Target, tellurite resistance protein TerB from Hyphomicrobiales: MTDQPTIQEALVHVMMTTCVADRDMAHVELTAIRMLVDRLPVFAGFDIARLVPIAESTARTLAEENGLDVIIEMAKAALPARLYETAYALAVEVAAADVVARQEELHLLEMLRDALEVPTLAAAAIEHSARVRYRRL

Starting design, an 85-residue minibinder: PTLEEKLRRLKGENPEEVLEAARELLEMIEAGYSAEDIREEYRRKFNEGGPEERAVSMEKMVVFMILLPGSEDREILEAVRRFLQ

Co-folded model of the target and the binder:
Amino acid sequence: MTDQPTIQEALVHVMMTTCVADRDMAHVELTAIRMLVDRLPVFAGFDIARLVPIAESTARTLAEENGLDVIIEMAKAALPARLYETAYALAVEVAAADVVARQEELHLLEMLRDALEVPTLAAAAIEHSARVRYRRL
Amino acid sequence: PTLEEKLRRLKGENPEEVLEAARELLEMIEAGYSAEDIREEYRRKFNEGGPEERAVSMEKMVVFMILLPGSEDREILEAVRRFLQ
């Protein structure tokens, strides 16, 4: 990364990485990202057009060896610690949008939880909240 | 914001990418693809492609995602045609 992303861009990078964590990317996860960016206060004033170059950058970085680590370290550097749990919650929300939890997404969530030092109780609460909100009838 | 406003803002930030995506979108709609068909086509390209095709496909899927929700296929087609002129 030649330029450090803004806080909002770092959060988008985390969500995009979750979206492409396996090889079977679902459009529902991209739709979830757009809805989160449109609705959440942390994205107030965010330029939606930035999703385009960030998506391209995320996909290119993930094609490199250790690309996951690169994105996670960039996010940790760009985010204030008070937003670490927010970043984790966004990743969980995107992963939950798909019906089937995949091993690649679970591995990413573990890496994020560890790198961002998300407390076990907080992580469990975030994960549980997403599970109950995405239940089907 | 209108579809034209969305397209103009996207072009200002990503001129070559938006023009390519707009041309492909127009071709697919004219060939009878629904919005869901277009999403599935780019998902397939992403899943089956090498690193370059994955990056380009994801970029185009994001362009489509920004344009498609809340719009009819005909409305999208008309907006894309005006944009390409």

The site on TerB combines helical surfaces with a loop spanning Arg23 to Ala26. Binder helix 4 lies across a hydrophobic patch that includes target Met16, Val20, Met25, Leu30, Leu51 and Val52. Helix 3 meets the target loop, and helix 1 sits against target Asp47, Ala49 and Arg50.

Nothing here is measured: all structures and effects on binding are computed. Each round is compared with the baseline, the best design up to that point.

## Round 1: E17V

Binder Glu17, in helix 2, has no steady contact with the target. In the model, E17V seems to enhance affinity, and the variant becomes the baseline. Valine makes no steady contact either, and binder Val62 loses its packing against target Ala55, so the contacts do not explain the gain.

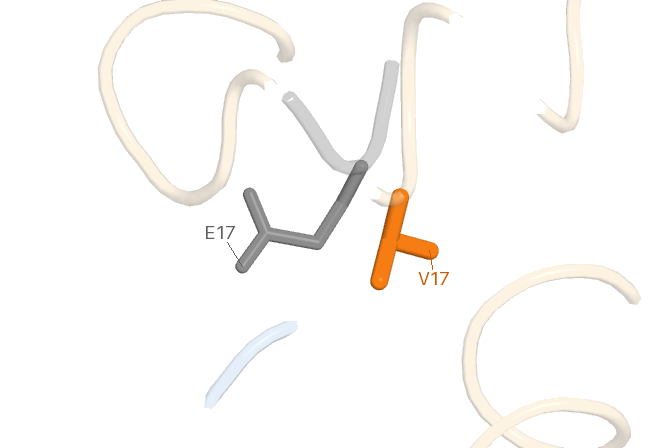
E17V, with the old side chain gray and the new one orange; target residues, blue in close-ups, are too distant to appear here. Only one of the repeated predictions is pictured each time, with dashes for its possible hydrogen bonds; the text follows the consensus of the predictions, so the two can differ.

## Round 2: F46Q, A55G and M61F

Binder Phe46 rests on target Val20 and Met25, binder Ala55 on target Arg60, and binder Met61 on target Met25 and Leu30. Together, F46Q, A55G and M61F are predicted to weaken binding greatly, and the baseline stands. The variant cannot be placed reliably on the target. Disrupted hydrophobic packing is plausible, but no single mutation can be blamed.

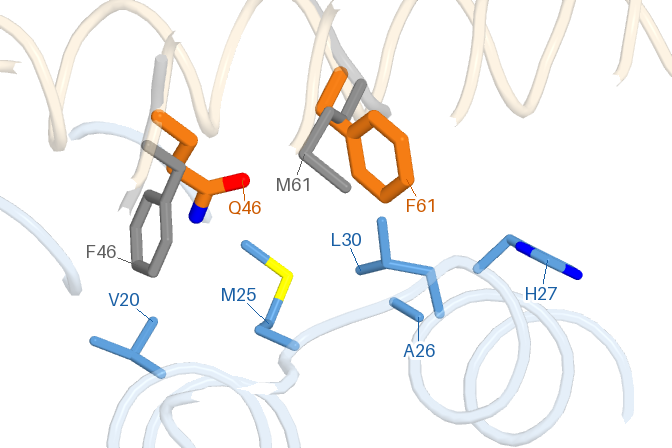
F46Q and M61F laid onto the earlier design's pose, near target Val20, Met25 and Leu30.

## Round 3: V62I

Binder Val62, in helix 4, contacts target Leu51 and Val52. With V62I, predicted binding improves, and the mutation is kept. Isoleucine retains those partners and also reaches target Met16 and Leu30, although binder Val63 loses contact with target Val52. The extra carbon may fill the hydrophobic patch more completely.

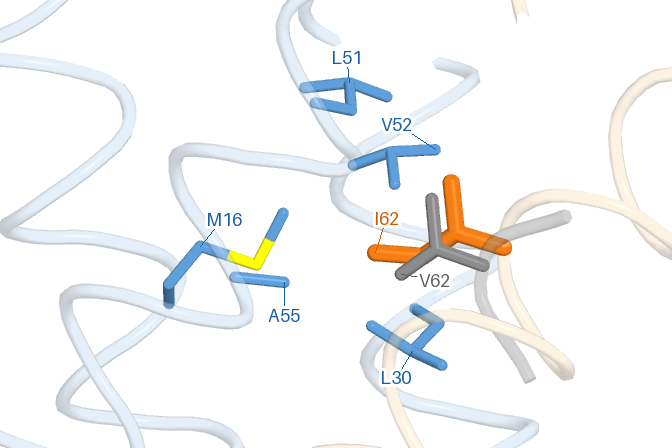
V62I among target Met16, Leu30, Leu51, Val52 and Ala55.

## Round 4: R54Y

Binder Arg54, in helix 4, lies against target Arg23 despite their shared positive charge. R54Y seems to diminish modelled affinity sharply and is set aside. No dependable binding pose emerges. The rigid ring may fit poorly where a flexible arginine is accommodated.

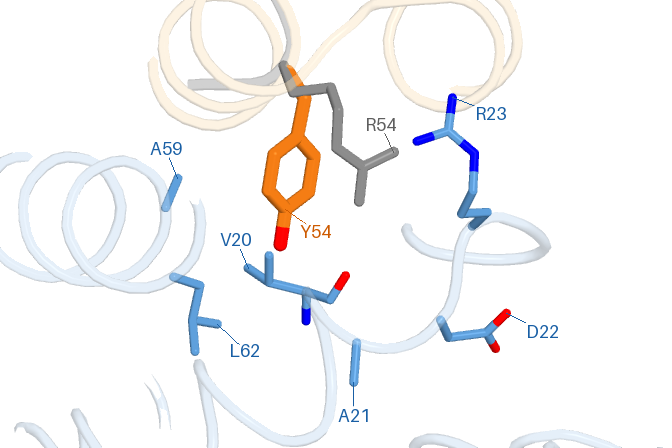
R54Y laid onto the earlier design's pose, near target Val20, Arg23 and Ala59.

## Round 5: A55Y

Binder Ala55, in helix 4, sits against target Arg60. A55Y greatly weakens computed binding, so alanine stays. The model finds no convincing arrangement for the complex, which suggests that the space occupied by a methyl group cannot take an aromatic ring.

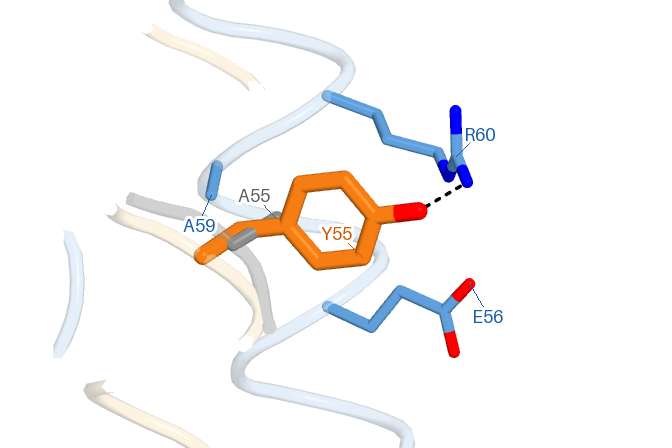
A55Y beside target Glu56, Ala59 and Arg60.

## Round 6: E59A

Binder Glu59, in helix 4, touches target Val52 and Glu56, bringing negative charges close together. With E59A, binding is expected to improve, and the mutation joins the baseline. Alanine only grazes those residues, while binder Arg43 gains packing on target Ala26, and binder Phe46 on target Arg23 and Asp24. Relief of charge repulsion probably helps, perhaps letting helix 3 settle against the loop.

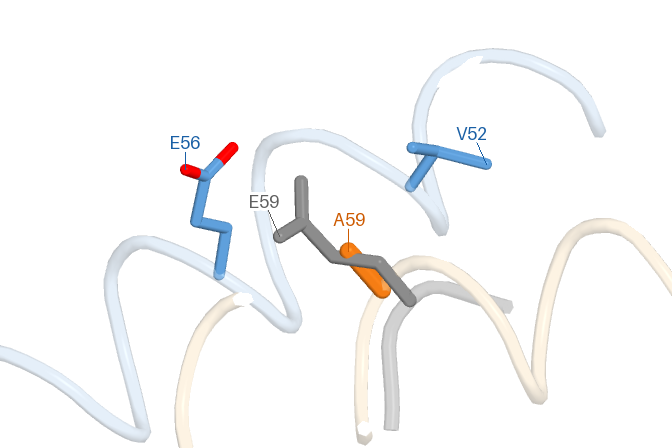
E59A opposite target Val52 and Glu56.

## Round 7: M65D

Binder Met65, in helix 4, packs against target Leu30 and Arg34. M65D appears to lower predicted affinity and is dropped. Aspartate makes only marginal contact with target Leu30, Thr31 and Arg34, the loop contacts gained in round 6 disappear, and binder Glu52 comes near the like-charged target Glu56. A short, charged side chain probably cannot replace methionine's nonpolar reach, even with an arginine nearby.

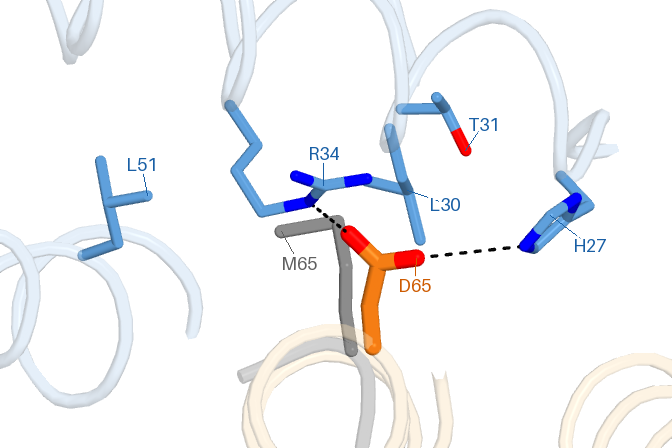
M65D near target Leu30, Thr31 and Arg34.

## Round 8: R54N

Binder Arg54 still lies alongside target Arg23. R54N is predicted to weaken binding, and arginine is retained. Asparagine merely brushes target Ala59, and binder Phe46 loses contact with target Asp24. Both neutral replacements tried here fare worse, so the packing of arginine's long chain may outweigh its charge penalty.

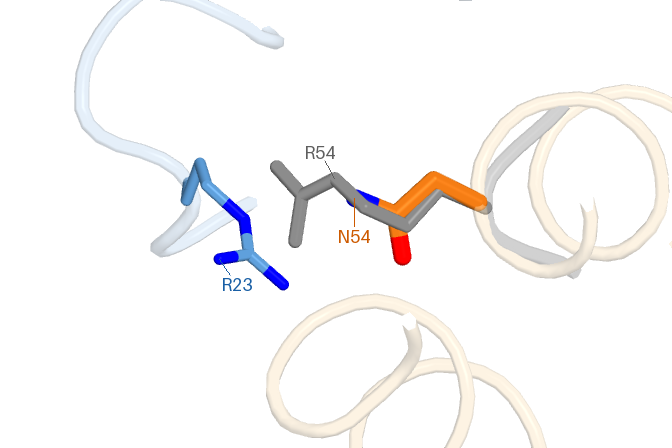
R54N next to target Arg23.

## Round 9: F46E

Binder Phe46, in helix 3, covers target Val20, Arg23, Asp24 and Met25. If F46E were made, the model indicates that binding would be severely compromised, so the baseline is unchanged. Glutamate scarcely reaches target Arg23. Binder Arg43 loses its packing on the loop and binder Asn47 its hydrogen bond to target Asp24, although binder Arg54 gains one to the backbone of target Val20. The phenyl ring likely anchors this part of helix 3.

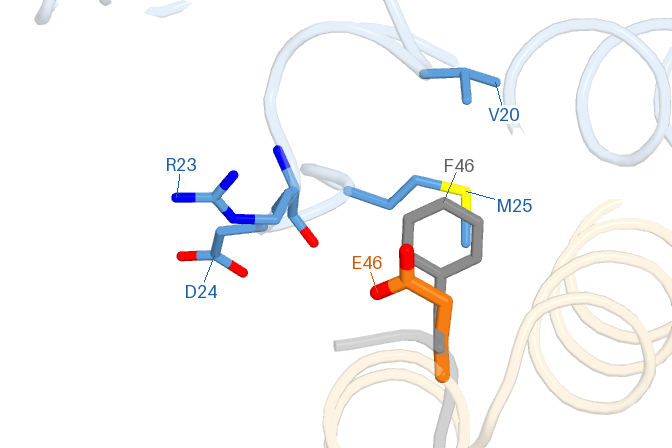
F46E with target Val20, Arg23, Asp24 and Met25.

## Round 10: A59W

Binder Ala59 lightly touches target Val52 and Glu56. A59W seems to cause a large fall in computed affinity and is not kept. The variant has no reliable pose. As at binder position 55, a bulky ring may prevent helix 4 from seating against the target.

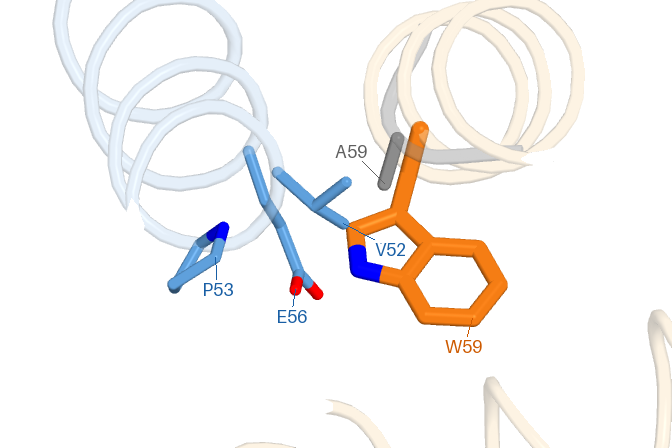
A59W facing target Val52, Pro53 and Glu56.

## Round 11: M61I

Binder Met61, in helix 4, spans target Met25 and Leu30. M61I leaves predicted binding about the same, and the baseline keeps methionine. Isoleucine holds only target Met25, and the loop contacts from round 6 are lost. However, binder Met58 picks up target Leu30, and binder Met65 gains a backbone hydrogen bond to target Arg34. These shifts may offset one another.

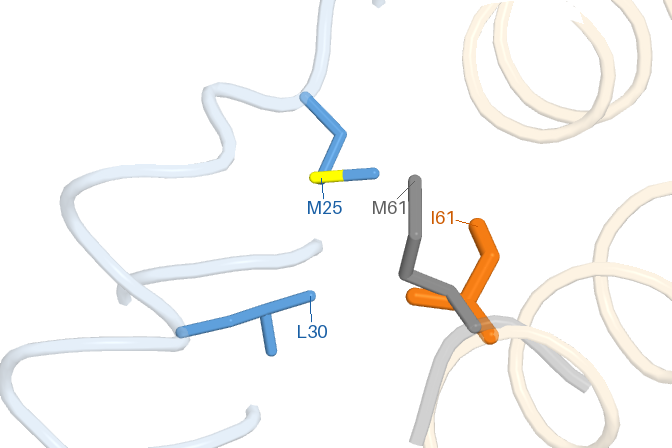
M61I beside target Met25 and Leu30.

## Round 12: L10M, N14A and N47R

Binder Leu10, in helix 1, touches target Ala49, and binder Asn14, in the following loop, hydrogen-bonds to target Glu56. Binder Asn47, in helix 3, hydrogen-bonds to target Asp24 and the backbone of target Met25. With L10M, N14A and N47R together, binding is expected to improve, and all three are carried forward.

Methionine reaches target Val52 as well as Ala49, alanine skims target Val52 and Pro53, and arginine forms a salt bridge with target Asp24. Added packing and charge pairing may outweigh the lost hydrogen bonds, but the individual contributions cannot be separated.

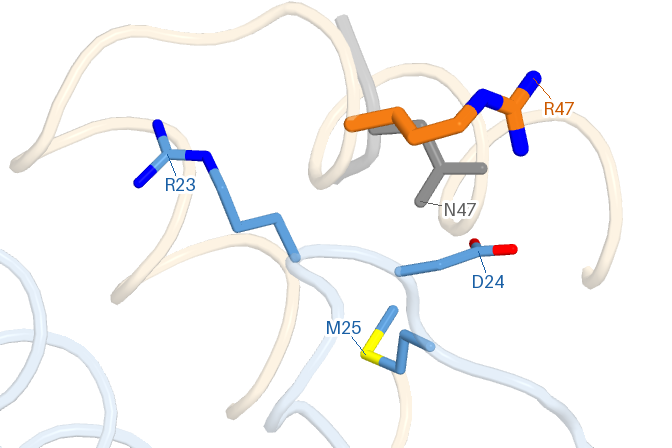
N47R with target Arg23, Asp24 and Met25.

## Round 13: V56R

Binder Val56, in helix 4, makes only glancing contact with target Glu56 and Arg60. V56R seems to leave modelled affinity intact and is not adopted. Arginine hardly touches target Glu56 and forms no salt bridge, while binder Ile62 loses contact with target Ala55. The position is probably too peripheral to matter much.

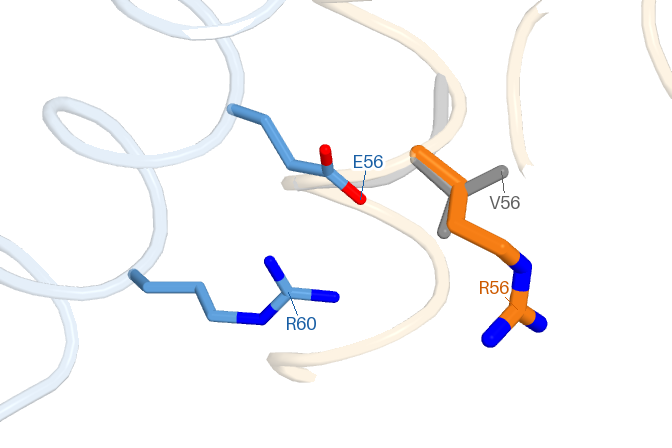
V56R near target Glu56 and Arg60.

## Round 14: I62V

Binder Ile62 now contacts target Met16, Leu51, Val52 and Ala55. The reversion I62V leaves computed binding essentially unchanged, and isoleucine stays. Valine keeps only target Leu51 and Val52. The advantage of isoleucine in round 3 may depend on the surrounding sequence; the contacts do not explain the difference.

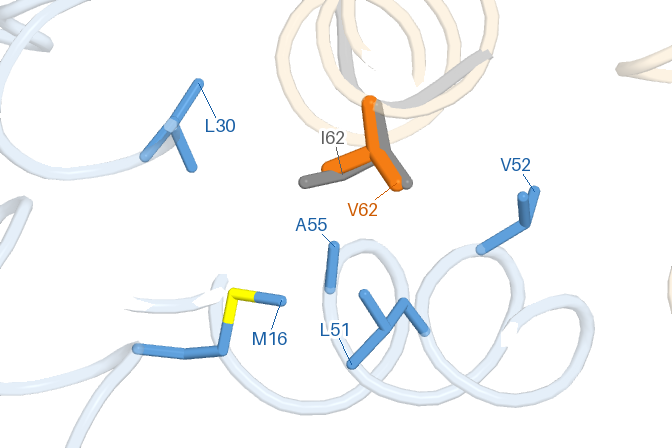
I62V among target Met16, Leu30, Leu51, Val52 and Ala55.

## Round 15: R39A

Binder Arg39, in helix 3, leans on target His27. If R39A were made, predicted binding would be largely untouched, and the baseline stands. Alanine has little contact with the histidine, and binder Ile62 loses its packing on target Ala55. The arginine appears to contribute little.

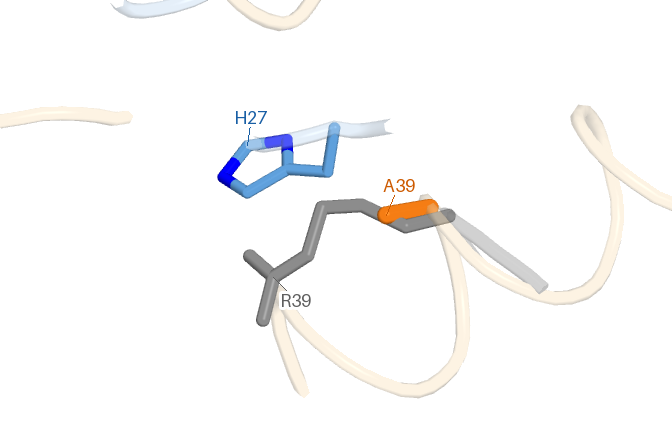
R39A opposite target His27.

## Round 16: R43K, M61Y and M65Q

Binder Arg43, in helix 3, forms a salt bridge with target Asp24 and rests on target Met25 and Ala26. Binder Met61 contacts target Met25 and Leu30, and binder Met65 contacts target Leu30 and Arg34. Combined, R43K, M61Y and M65Q greatly weaken predicted binding and are discarded.

Lysine only grazes target Met25, glutamine only grazes target His27, and both binder positions 43 and 47 lose their salt bridges to target Asp24. Tyrosine keeps methionine's partners and hydrogen-bonds to target His27, and new backbone hydrogen bonds reach target Arg23. The losses probably outweigh these gains, though no mutation is isolated.

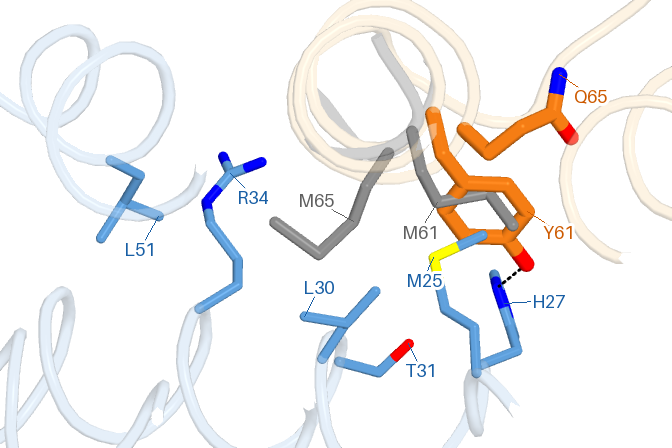
M61Y and M65Q near target Met25, His27, Leu30 and Arg34.

## Round 17: R39E

R39E reverses the charge of binder Arg39, which lies against target His27. The mutation seems to preserve computed affinity and is not carried forward. Glutamate keeps the packing and adds a hydrogen bond to the histidine. Since arginine, alanine and glutamate fare alike, the position appears permissive.

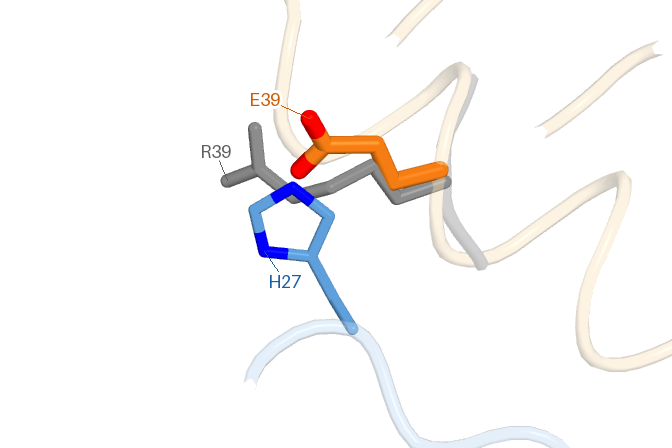
R39E beside target His27.

## Round 18: E13R, R43K and E52V

Binder Glu13, in helix 1, forms a salt bridge with target Arg50, touches target Ala49 and Pro53, and lies near the like-charged target Asp47. Binder Arg43 and Glu52 pair with target Asp24 and Arg60, respectively. With E13R, R43K and E52V, binding is expected to be severely compromised, and the baseline is retained.

The new arginine pairs with target Asp47, but the original salt bridges vanish, as does that between binder Arg47 and target Asp24. Lysine rests on target Met25, and valine scarcely meets target Arg60. Lost charge pairing is a likely cause. R43K also features in round 16 but is never tested alone.

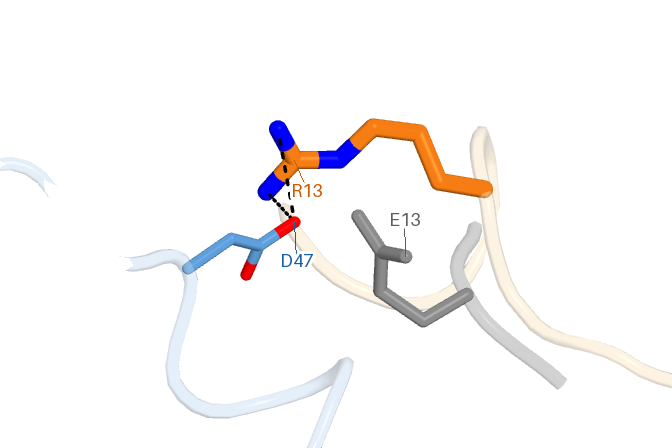
E13R near target Asp47, with the old binder laid onto the new pose.

## Round 19: A14Y

Binder Ala14 makes faint contact with target Val52 and Pro53. A14Y seems to diminish predicted affinity sharply, so alanine stays. Tyrosine packs against target Val52, Pro53 and Glu56, but binder Arg9 loses its packing on target Ala49, and binder Ile62 on target Ala55. The ring may gain local contact by displacing the binder elsewhere.

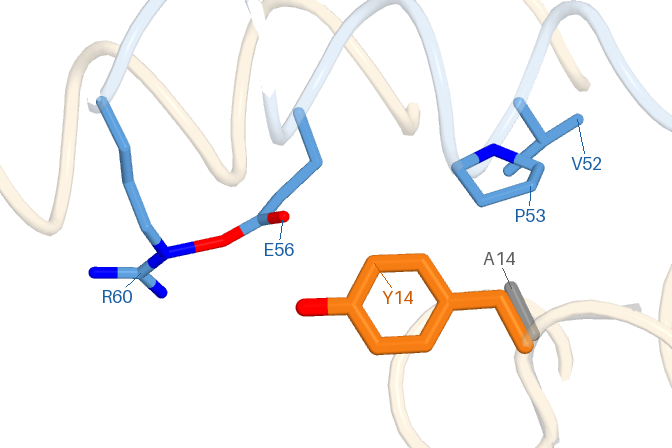
A14Y with target Val52, Pro53, Glu56 and Arg60.

## Final design

The best design is the baseline from round 12: PTLEEKLRRMKGEAPEVVLEAARELLEMIEAGYSAEDIREEYRRKFREGGPEERAVSMAKMIVFMILLPGSEDREILEAVRRFLQ

It carries L10M, N14A, E17V, N47R, E59A and V62I. Its predicted binding is far better than that of the starting design, and its interface is modelled with confidence.

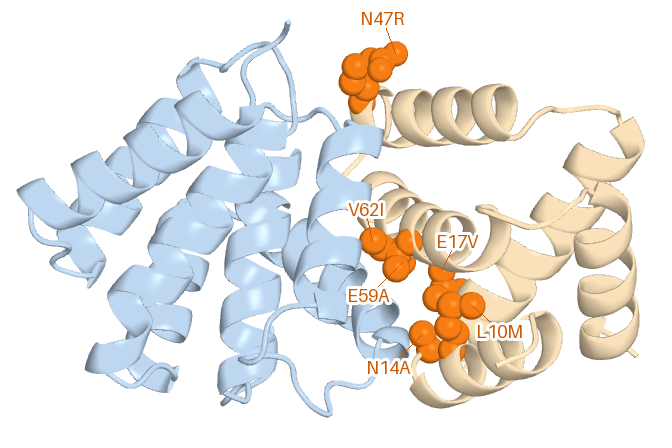
The final complex, with the target pale blue, the binder pale orange and side chains that differ from the start as orange spheres.

## What the predictions favor

The predictions favor a hydrophobic face on binder helix 4, with Met58, Met61, Ile62 and Met65 covering the patch around target Met16, Met25, Leu30 and Val52. Isoleucine at binder position 61 and valine at 62 can be tolerated, whereas aspartate at 65 is disfavored. On helix 3, they favor an aromatic Phe46 against target Val20 and the adjoining loop, where glutamate is very costly.

Around this core, the best design pairs binder Arg43 and Arg47 with target Asp24, and binder Arg9, Glu13 and Glu52 with target Asp47, Arg50 and Arg60, respectively, although none of these salt bridges is tested alone. Binder position 54 prefers arginine to asparagine or tyrosine despite the neighboring positive charge, while positions 39 and 56 accept the substitutions tried.

Where the binder approaches the target helix running from Val52 to Arg60, the predictions favor small side chains. Alanine suits binder positions 14, 55 and 59. A negative charge at 59, facing target Glu56, is best avoided, as is a large aromatic ring at any of the three.